Side-chain swaps in a nanobody against an OmdA domain protein

The starting design is a 114-residue nanobody modelled against a helical patch of its target, an OmdA domain containing protein from Actinomycetes.

Target sequence: MLSGVEVLVADRAGWRGWLAQHHATEPAAWVILTKKGGTVTALSYEDAVLEALCFGWIDGQGRGRDAETTFIRFTPRGPKSKWSMSNVRRVALLEDEGLMTDAGRAVIEAAQADGRWDAAIAAD

Starting nanobody: QVQLQESGGGLVQAGGSLRLSCAASGSISSISFMGWYRQAPGKQREFVAISILRHTYYAGSVKGRFTISRDNAKNTVYLQMNSLEPEDTAVYYCNVNQDDRSYWGQGTQVTVSA

Backbone model:
Amino acid sequence: MLSGVEVLVADRAGWRGWLAQHHATEPAAWVILTKKGGTVTALSYEDAVLEALCFGWIDGQGRGRDAETTFIRFTPRGPKSKWSMSNVRRVALLEDEGLMTDAGRAVIEAAQADGRWDAAIAAD
Amino acid sequence: QVQLQESGGGLVQAGGSLRLSCAASGSISSISFMGWYRQAPGKQREFVAISILRHTYYAGSVKGRFTISRDNAKNTVYLQMNSLEPEDTAVYYCNVNQDDRSYWGQGTQVTVSA
């Protein structure tokens, strides 16, 4: 069974607030996002990924919810989670804007120490 | 259509220094990142250094010896290579990413003799 509470927030700030309060204690979140053109939430997929990075979380399995919404499951990054060049770019942006947290930095430091970060930057 | 021209390669003795340059030209709009990769004979191309916004990242094998820098007015990226070792021998390639497209230079040879 895939664990996780269902999370519906109004926008990016709501998702960041949830993560700030729960990132260290909850094992997963099924985040409700609006399909293209919908209006259920102002939280975009990209903003959800950005805030998850700030707290050392990662997107995972998607699942349909209804005609206007979908679930994306977010979890803490595990010690074997892979990094991508897209995530390296997102981290640089988040640091530049002052949004990264110590929780996010800890998982980045782990990836740097074990070579996963360098592998993400390596050319295809 | 971005064109890249590398320069500054050559032959140097171990312990020496070289500075590579790469000038970007053509249809320059919003460069996402610039960097350096290298490829030794019979090996896969590997990451050396990358500059994204105000941040830089280095491969573990070159940290403390190599420094990437940029001159945004000239659309030019540099790689200062100090304390060179024979294992640094490779063709060094400039890489520029713009609009989710990667552009590569022709490469410049760096040879470090014992």

Numbering runs sequentially along each chain and follows no antibody scheme. The binder's CDR2 supplies much of the contact, with I50, I52, L53, R54, H55 and Y57 spread over a surface that includes target V88, A92, D96 and I121. Binder F33 in CDR1 and N97 in CDR3 meet target R89, while framework residues Y37, F47 and G60 lie along target D118, I121 and A122.

All structures and binding changes here are computed, with nothing measured in the lab. Each candidate makes one or two swaps in the reference, the best binder so far, and is compared with it.

Q: Does H55I strengthen or weaken the predicted complex?

A: It strengthens it, and H55I is carried forward. The CDR2 histidine lies against target A92 and E95 and hydrogen-bonds to the A92 backbone. Isoleucine gives up that bond but keeps both neighbours, and binder Y37 gains packing against target I121. A nonpolar fit seems to matter more here than the hydrogen bond.

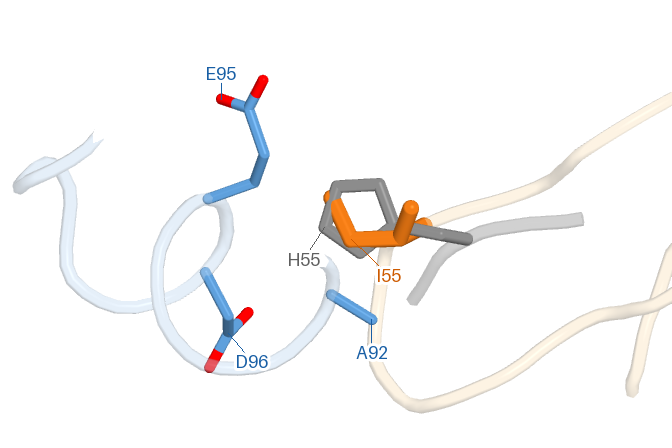
H55I beside target A92, E95 and D96, with the old side chain gray, the new one orange and target residues blue. Here and below, any dashes link polar atoms that lie close in one sampled model; the discussion ignores those that don't recur across predictions.

Q: Does L53Q with Y57F compromise recognition of the target?

A: Yes, predicted recognition suffers. In CDR2, glutamine only grazes target L93 and D96, where leucine sits snugly. Phenylalanine keeps tyrosine's contacts with target V88 and W117 and adds A92, while binder F33 and Y37 lose some packing. Losing the leucine is a plausible cause, though the swaps are not tested separately.

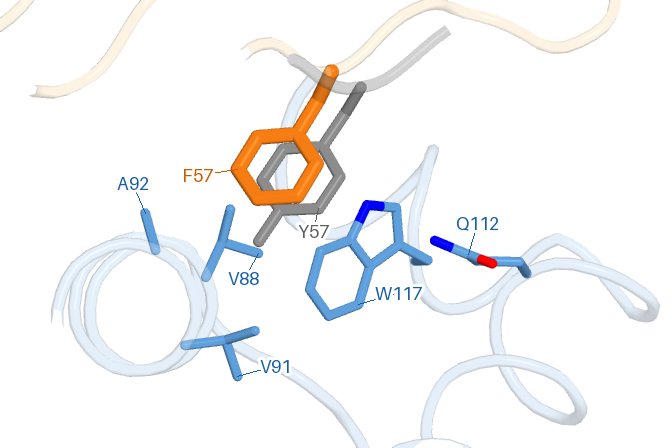
Y57F among target V88, V91, A92, Q112 and W117.

Q: Is I31V an upgrade?

A: No, it is predicted to be more of a sidegrade, so I31 stays. Both side chains reach target L93 from CDR1. The valine variant adds a backbone hydrogen bond to target R89 but loses the packing of binder Y37 against target I121, and these small changes may cancel.

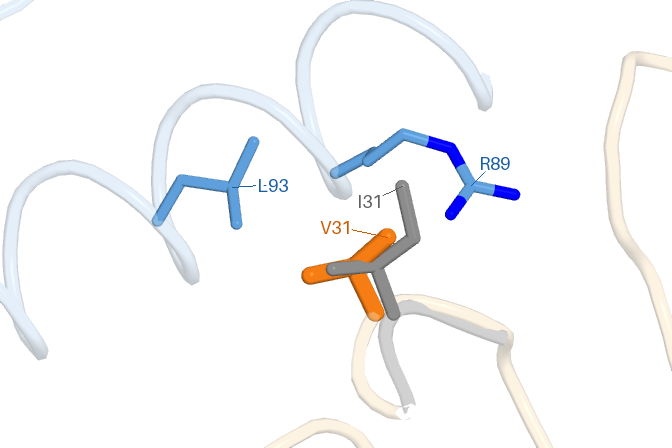
I31V near target R89 and L93.

Q: Is the S32D variant a stronger binder than the reference?

A: Yes, it is predicted to be much stronger, and it becomes the reference. Serine at this CDR1 position has no stable partner, whereas aspartate forms a salt bridge with target R89. Pairing a negative charge with that arginine appears to far outweigh the lost contact between binder F33 and target V88.

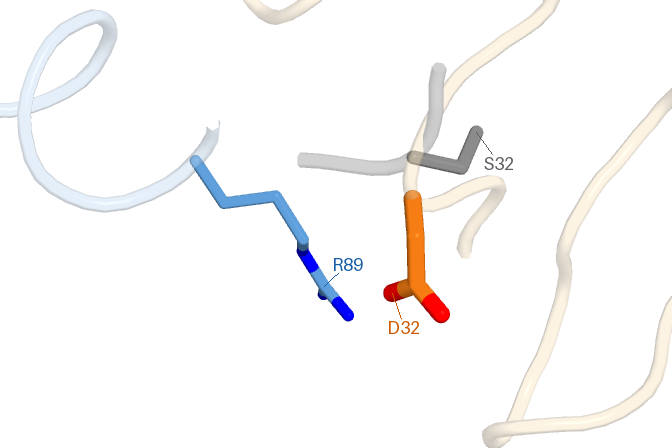
S32D with target R89.

Q: I only have budget for variants expected to improve binding. Does I52Y qualify?

A: It doesn't; predicted binding falls steeply. Isoleucine in CDR2 rests against target R89 and A92, but the tyrosine variant cannot be placed reliably on the target. The large ring probably does not fit so close to the helix.

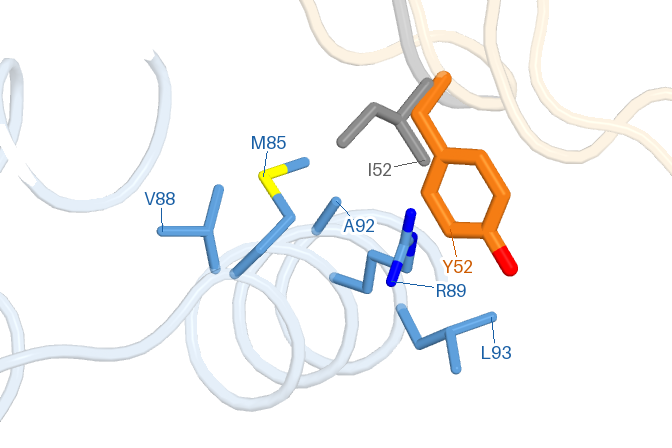
I52Y with target M85, V88, R89, A92 and L93.

Q: Does I55L strengthen or weaken the modelled complex?

A: It weakens it greatly. In the current reference, isoleucine touches target A92, E95 and D96. Leucine keeps only the first two, while binder L53 and Y57 gain some packing. The contacts hardly explain so large a drop, though isoleucine's branch near the backbone may matter.

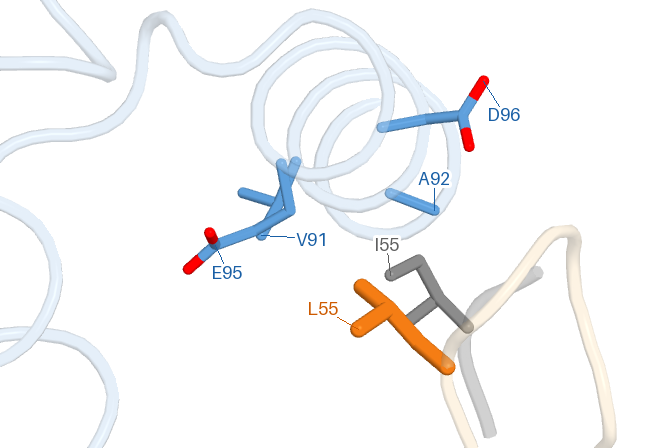
I55L beside target V91, A92, E95 and D96.

Q: Does Y57F with N97Y compromise recognition of the target?

A: No, predicted recognition is essentially unaffected, and neither swap is kept. Phenylalanine again holds target V88 and W117 and adds A92. In CDR3, position 97 only brushes target R89 with either side chain. This suggests that the hydroxyl of binder Y57 is dispensable.

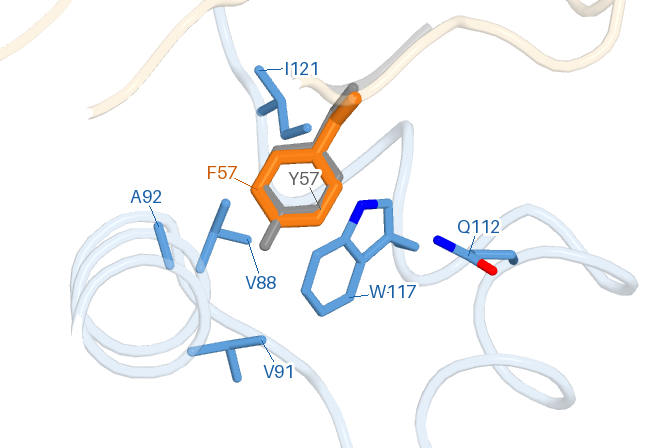
Y57F with target V88, A92, W117 and their neighbours.

Q: Is I50S an upgrade?

A: No, it is a severe predicted downgrade. Isoleucine in CDR2 leans on target I121, and with serine no dependable binding arrangement emerges. A small polar group presumably leaves that hydrophobic spot uncovered.

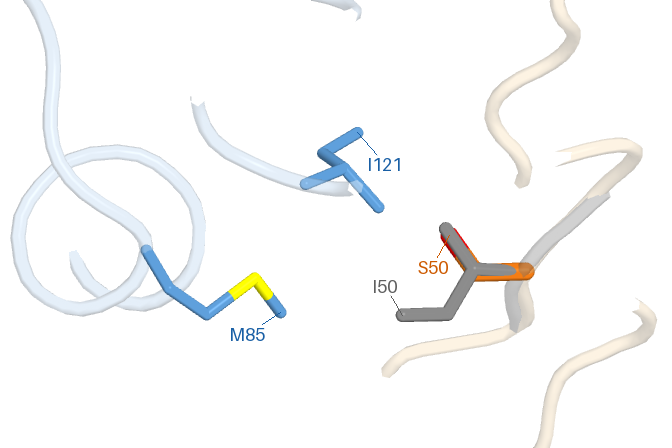
I50S, laid onto the reference's pose, near target M85 and I121.

Q: Is the R54G variant a stronger binder than the reference?

A: No, it is predicted to be weaker. The CDR2 arginine holds target D96 by a salt bridge and a hydrogen bond to its backbone. Glycine makes no lasting contact, and binder F47 and L53 also lose some packing. The missing charge pair is the likely cost, perhaps along with a floppier loop.

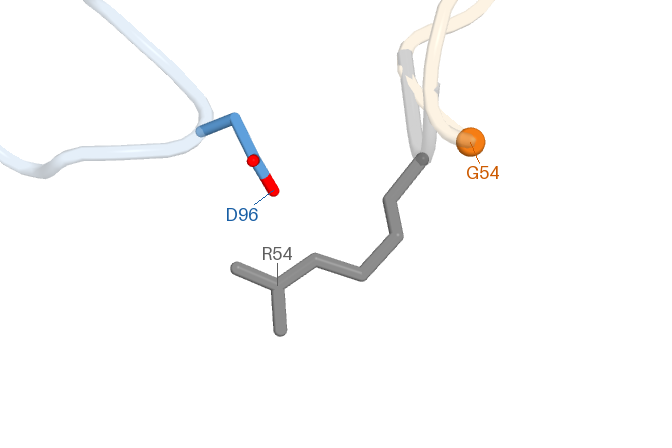
R54G opposite target D96.

Q: If only predicted gains in binding earn a place in the budget, does L53M qualify?

A: It doesn't; computed binding goes down. Methionine keeps leucine's contacts with target L93 and D96 and even adds A92, so the contacts do not account for the loss. Its more flexible chain may cost more to hold still.

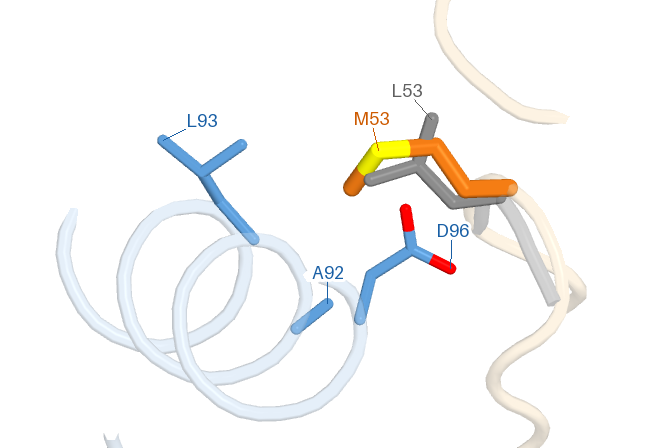
L53M against target A92, L93 and D96.

Q: Does D32A with L53R strengthen or weaken the predicted complex?

A: It does neither, and the reference stands. Alanine gives up the salt bridge to target R89, while arginine keeps leucine's packing partners and adds a salt bridge to target D96. Binder I31 and F33 gain contacts, and binder I52 loses target A92. One bridge may compensate for the other, but neither swap is tested alone.

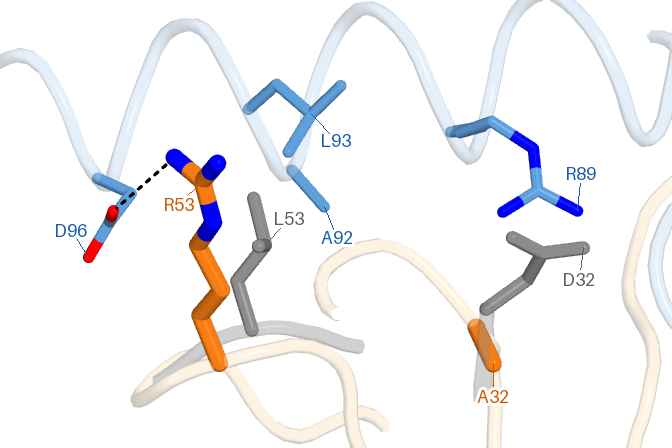
D32A and L53R with target R89, A92, L93 and D96.

Q: Does Y57L compromise recognition of the target?

A: Yes, predicted recognition is badly compromised. Tyrosine lies against target V88 and W117, whereas the leucine variant has no trustworthy placement. Hydrophobicity alone seems insufficient here, and a broad aromatic face is probably needed.

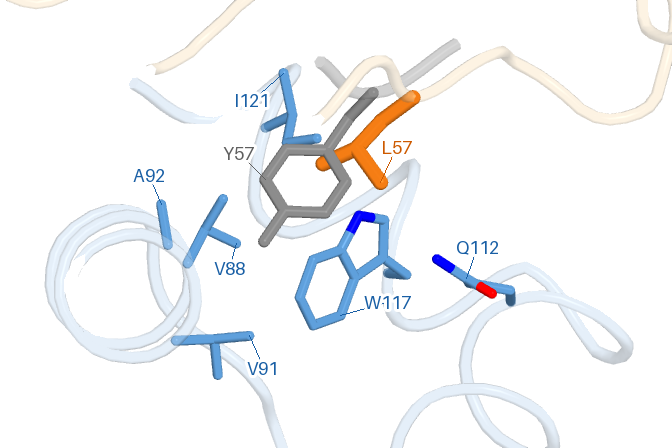
Y57L near target V88, V91, W117 and I121.

Q: Is D32I an upgrade?

A: No, it is a predicted downgrade. The salt bridge to target R89 disappears, isoleucine finds no consistent partner, and binder F47 loses touch with target A122. This supports the idea that position 32 contributes through its charge.

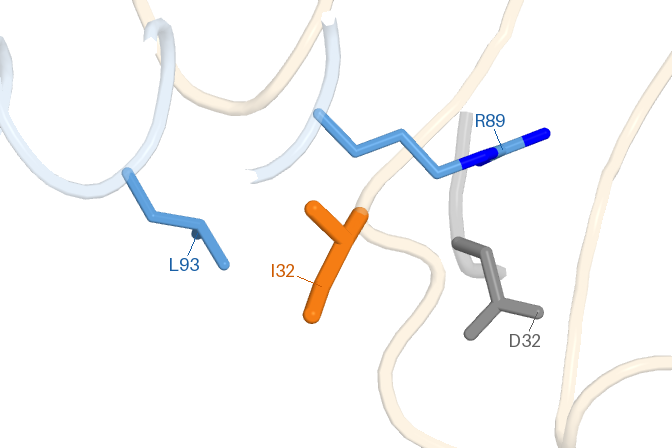
D32I near target R89 and L93.

Q: Is the variant with I28V and S102N a stronger binder than the reference?

A: No, it is predicted to be equivalent, and it is set aside. Position 28 in CDR1 has no regular target contact with either residue. In CDR3, serine has none either, and asparagine merely skims target D124. Both positions appear peripheral.

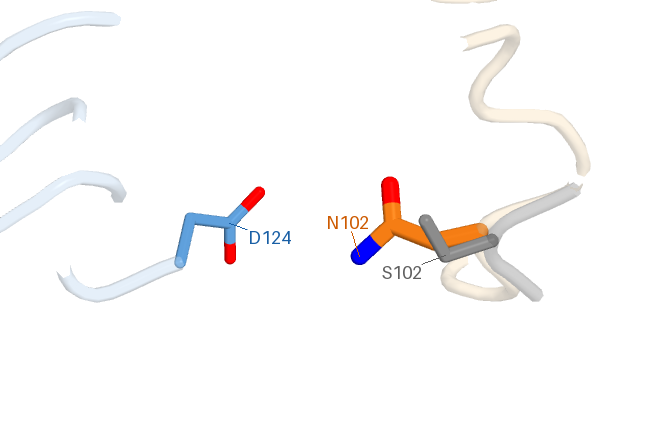
S102N near target D124.

Q: My budget covers only variants predicted to bind better. Does R54E qualify?

A: It doesn't; expected binding drops sharply. Glutamate replaces the arginine paired with target D96, and the model no longer settles on a convincing complex. Repulsion between two acids would explain why this fares worse than glycine, which only removes the attraction.

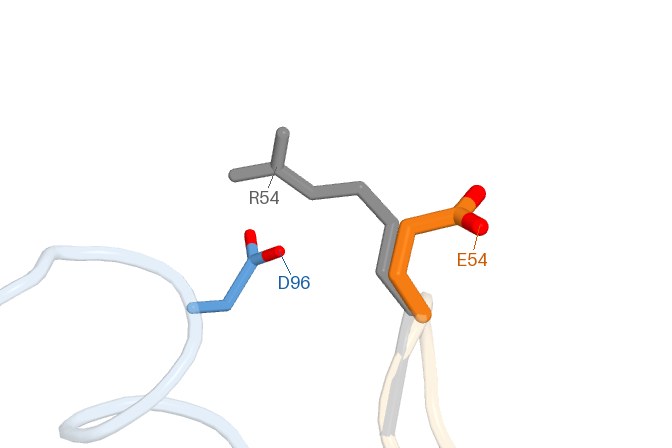
R54E opposite target D96.

Q: Does I52L with I55V strengthen or weaken the computed complex?

A: It weakens it. Leucine at 52 keeps target R89 and A92 and adds V88, but the shorter valine at 55 retains only target A92, losing E95 and D96. Binder F33 and F47 also shed contacts, while binder Y37 and Y57 gain some. Reduced reach at 55 may contribute, although either swap could be responsible.

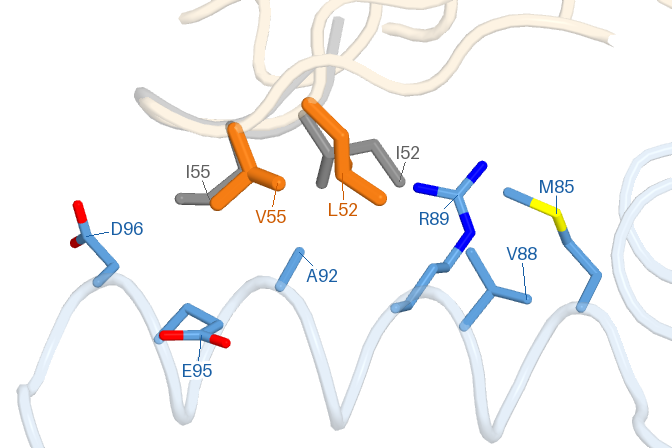
I52L and I55V along target V88, R89, A92, E95 and D96.

Q: Does Y57W with Y58L compromise recognition of the target?

A: No, predicted recognition improves, and both swaps enter the reference. Tryptophan keeps target V88 and W117 and extends to V91 and A92. Its CDR2 neighbour at 58 scarcely meets target D118 before or after. The larger ring covering more nonpolar surface is a plausible explanation, but its share cannot be separated from that of Y58L.

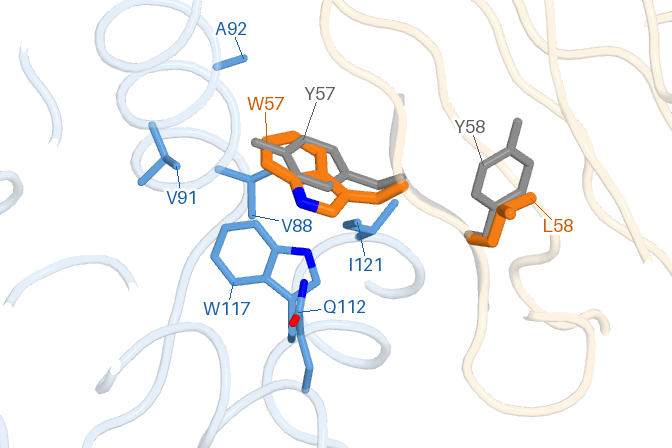
Y57W and Y58L with target V88, V91, A92 and W117.

Q: Is I55H with W57Y an upgrade?

A: No, it is a large predicted downgrade. Both swaps restore starting residues. Histidine keeps target A92 and E95 and adds hydrogen bonds to the backbone of A92 and D96, while tyrosine lets go of target V91 and A92. The new bonds, and extra packing by binder I50 and L53, apparently cannot replace the nonpolar fit of isoleucine and tryptophan.

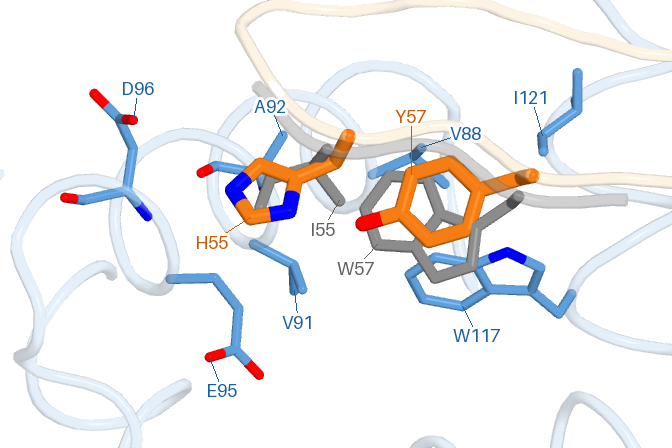
I55H and W57Y with target V91, A92, E95, D96 and W117.

Q: Is the variant with F33I and I52L a stronger binder than the reference?

A: No, it is predicted to be far weaker. Position 33 still touches target M85 and R89, and position 52 still touches target R89 and A92. However, binder D32 and D100 both lose the salt bridges they make with that arginine in the reference. Binder F33 and I52 may help hold it where the aspartates can reach it, though their separate roles are unresolved.

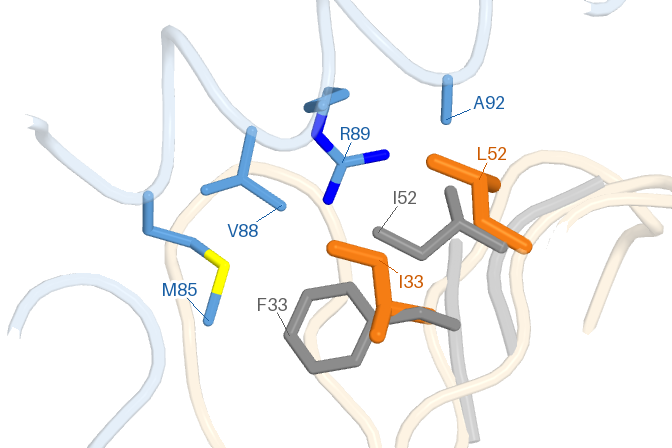
F33I and I52L around target M85, V88, R89 and A92.

The best design overall carries S32D, H55I, Y57W and Y58L. It is predicted to bind far better than the starting nanobody, and its interface is modelled with confidence.

Final sequence: QVQLQESGGGLVQAGGSLRLSCAASGSISSIDFMGWYRQAPGKQREFVAISILRITWLAGSVKGRFTISRDNAKNTVYLQMNSLEPEDTAVYYCNVNQDDRSYWGQGTQVTVSA

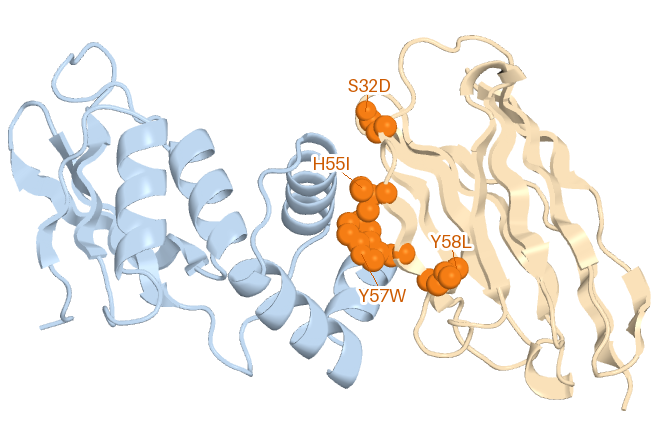
The whole final complex, with the target pale blue, the binder pale orange and the side chains that differ from the start as orange spheres.

Against this target, the predictions favor complementary charges around a closely fitted nonpolar patch. Target R89 is best met by aspartate at binder position 32, joined by D100 from CDR3, and target D96 by arginine at binder position 54. The favored nonpolar residues are isoleucine at 50 against target I121, isoleucines at 52 and 55 around target A92, and leucine at 53 against target L93. Position 57 prefers an aromatic ring against target V88 and W117, with tryptophan doing best when accompanied by binder L58. Binder F33 is probably worth keeping beside target R89, and framework Y37, F47 and G60 complete the interface, though no swap tests them.

The predictions disfavor an acid facing target D96, removing a salt bridge without compensation, a small polar residue at 50, a bulky ring at 52 and loss of the ring at 57. Even conservative swaps such as I55L and L53M lower predicted binding, so side-chain shape appears to matter as well as hydrophobicity.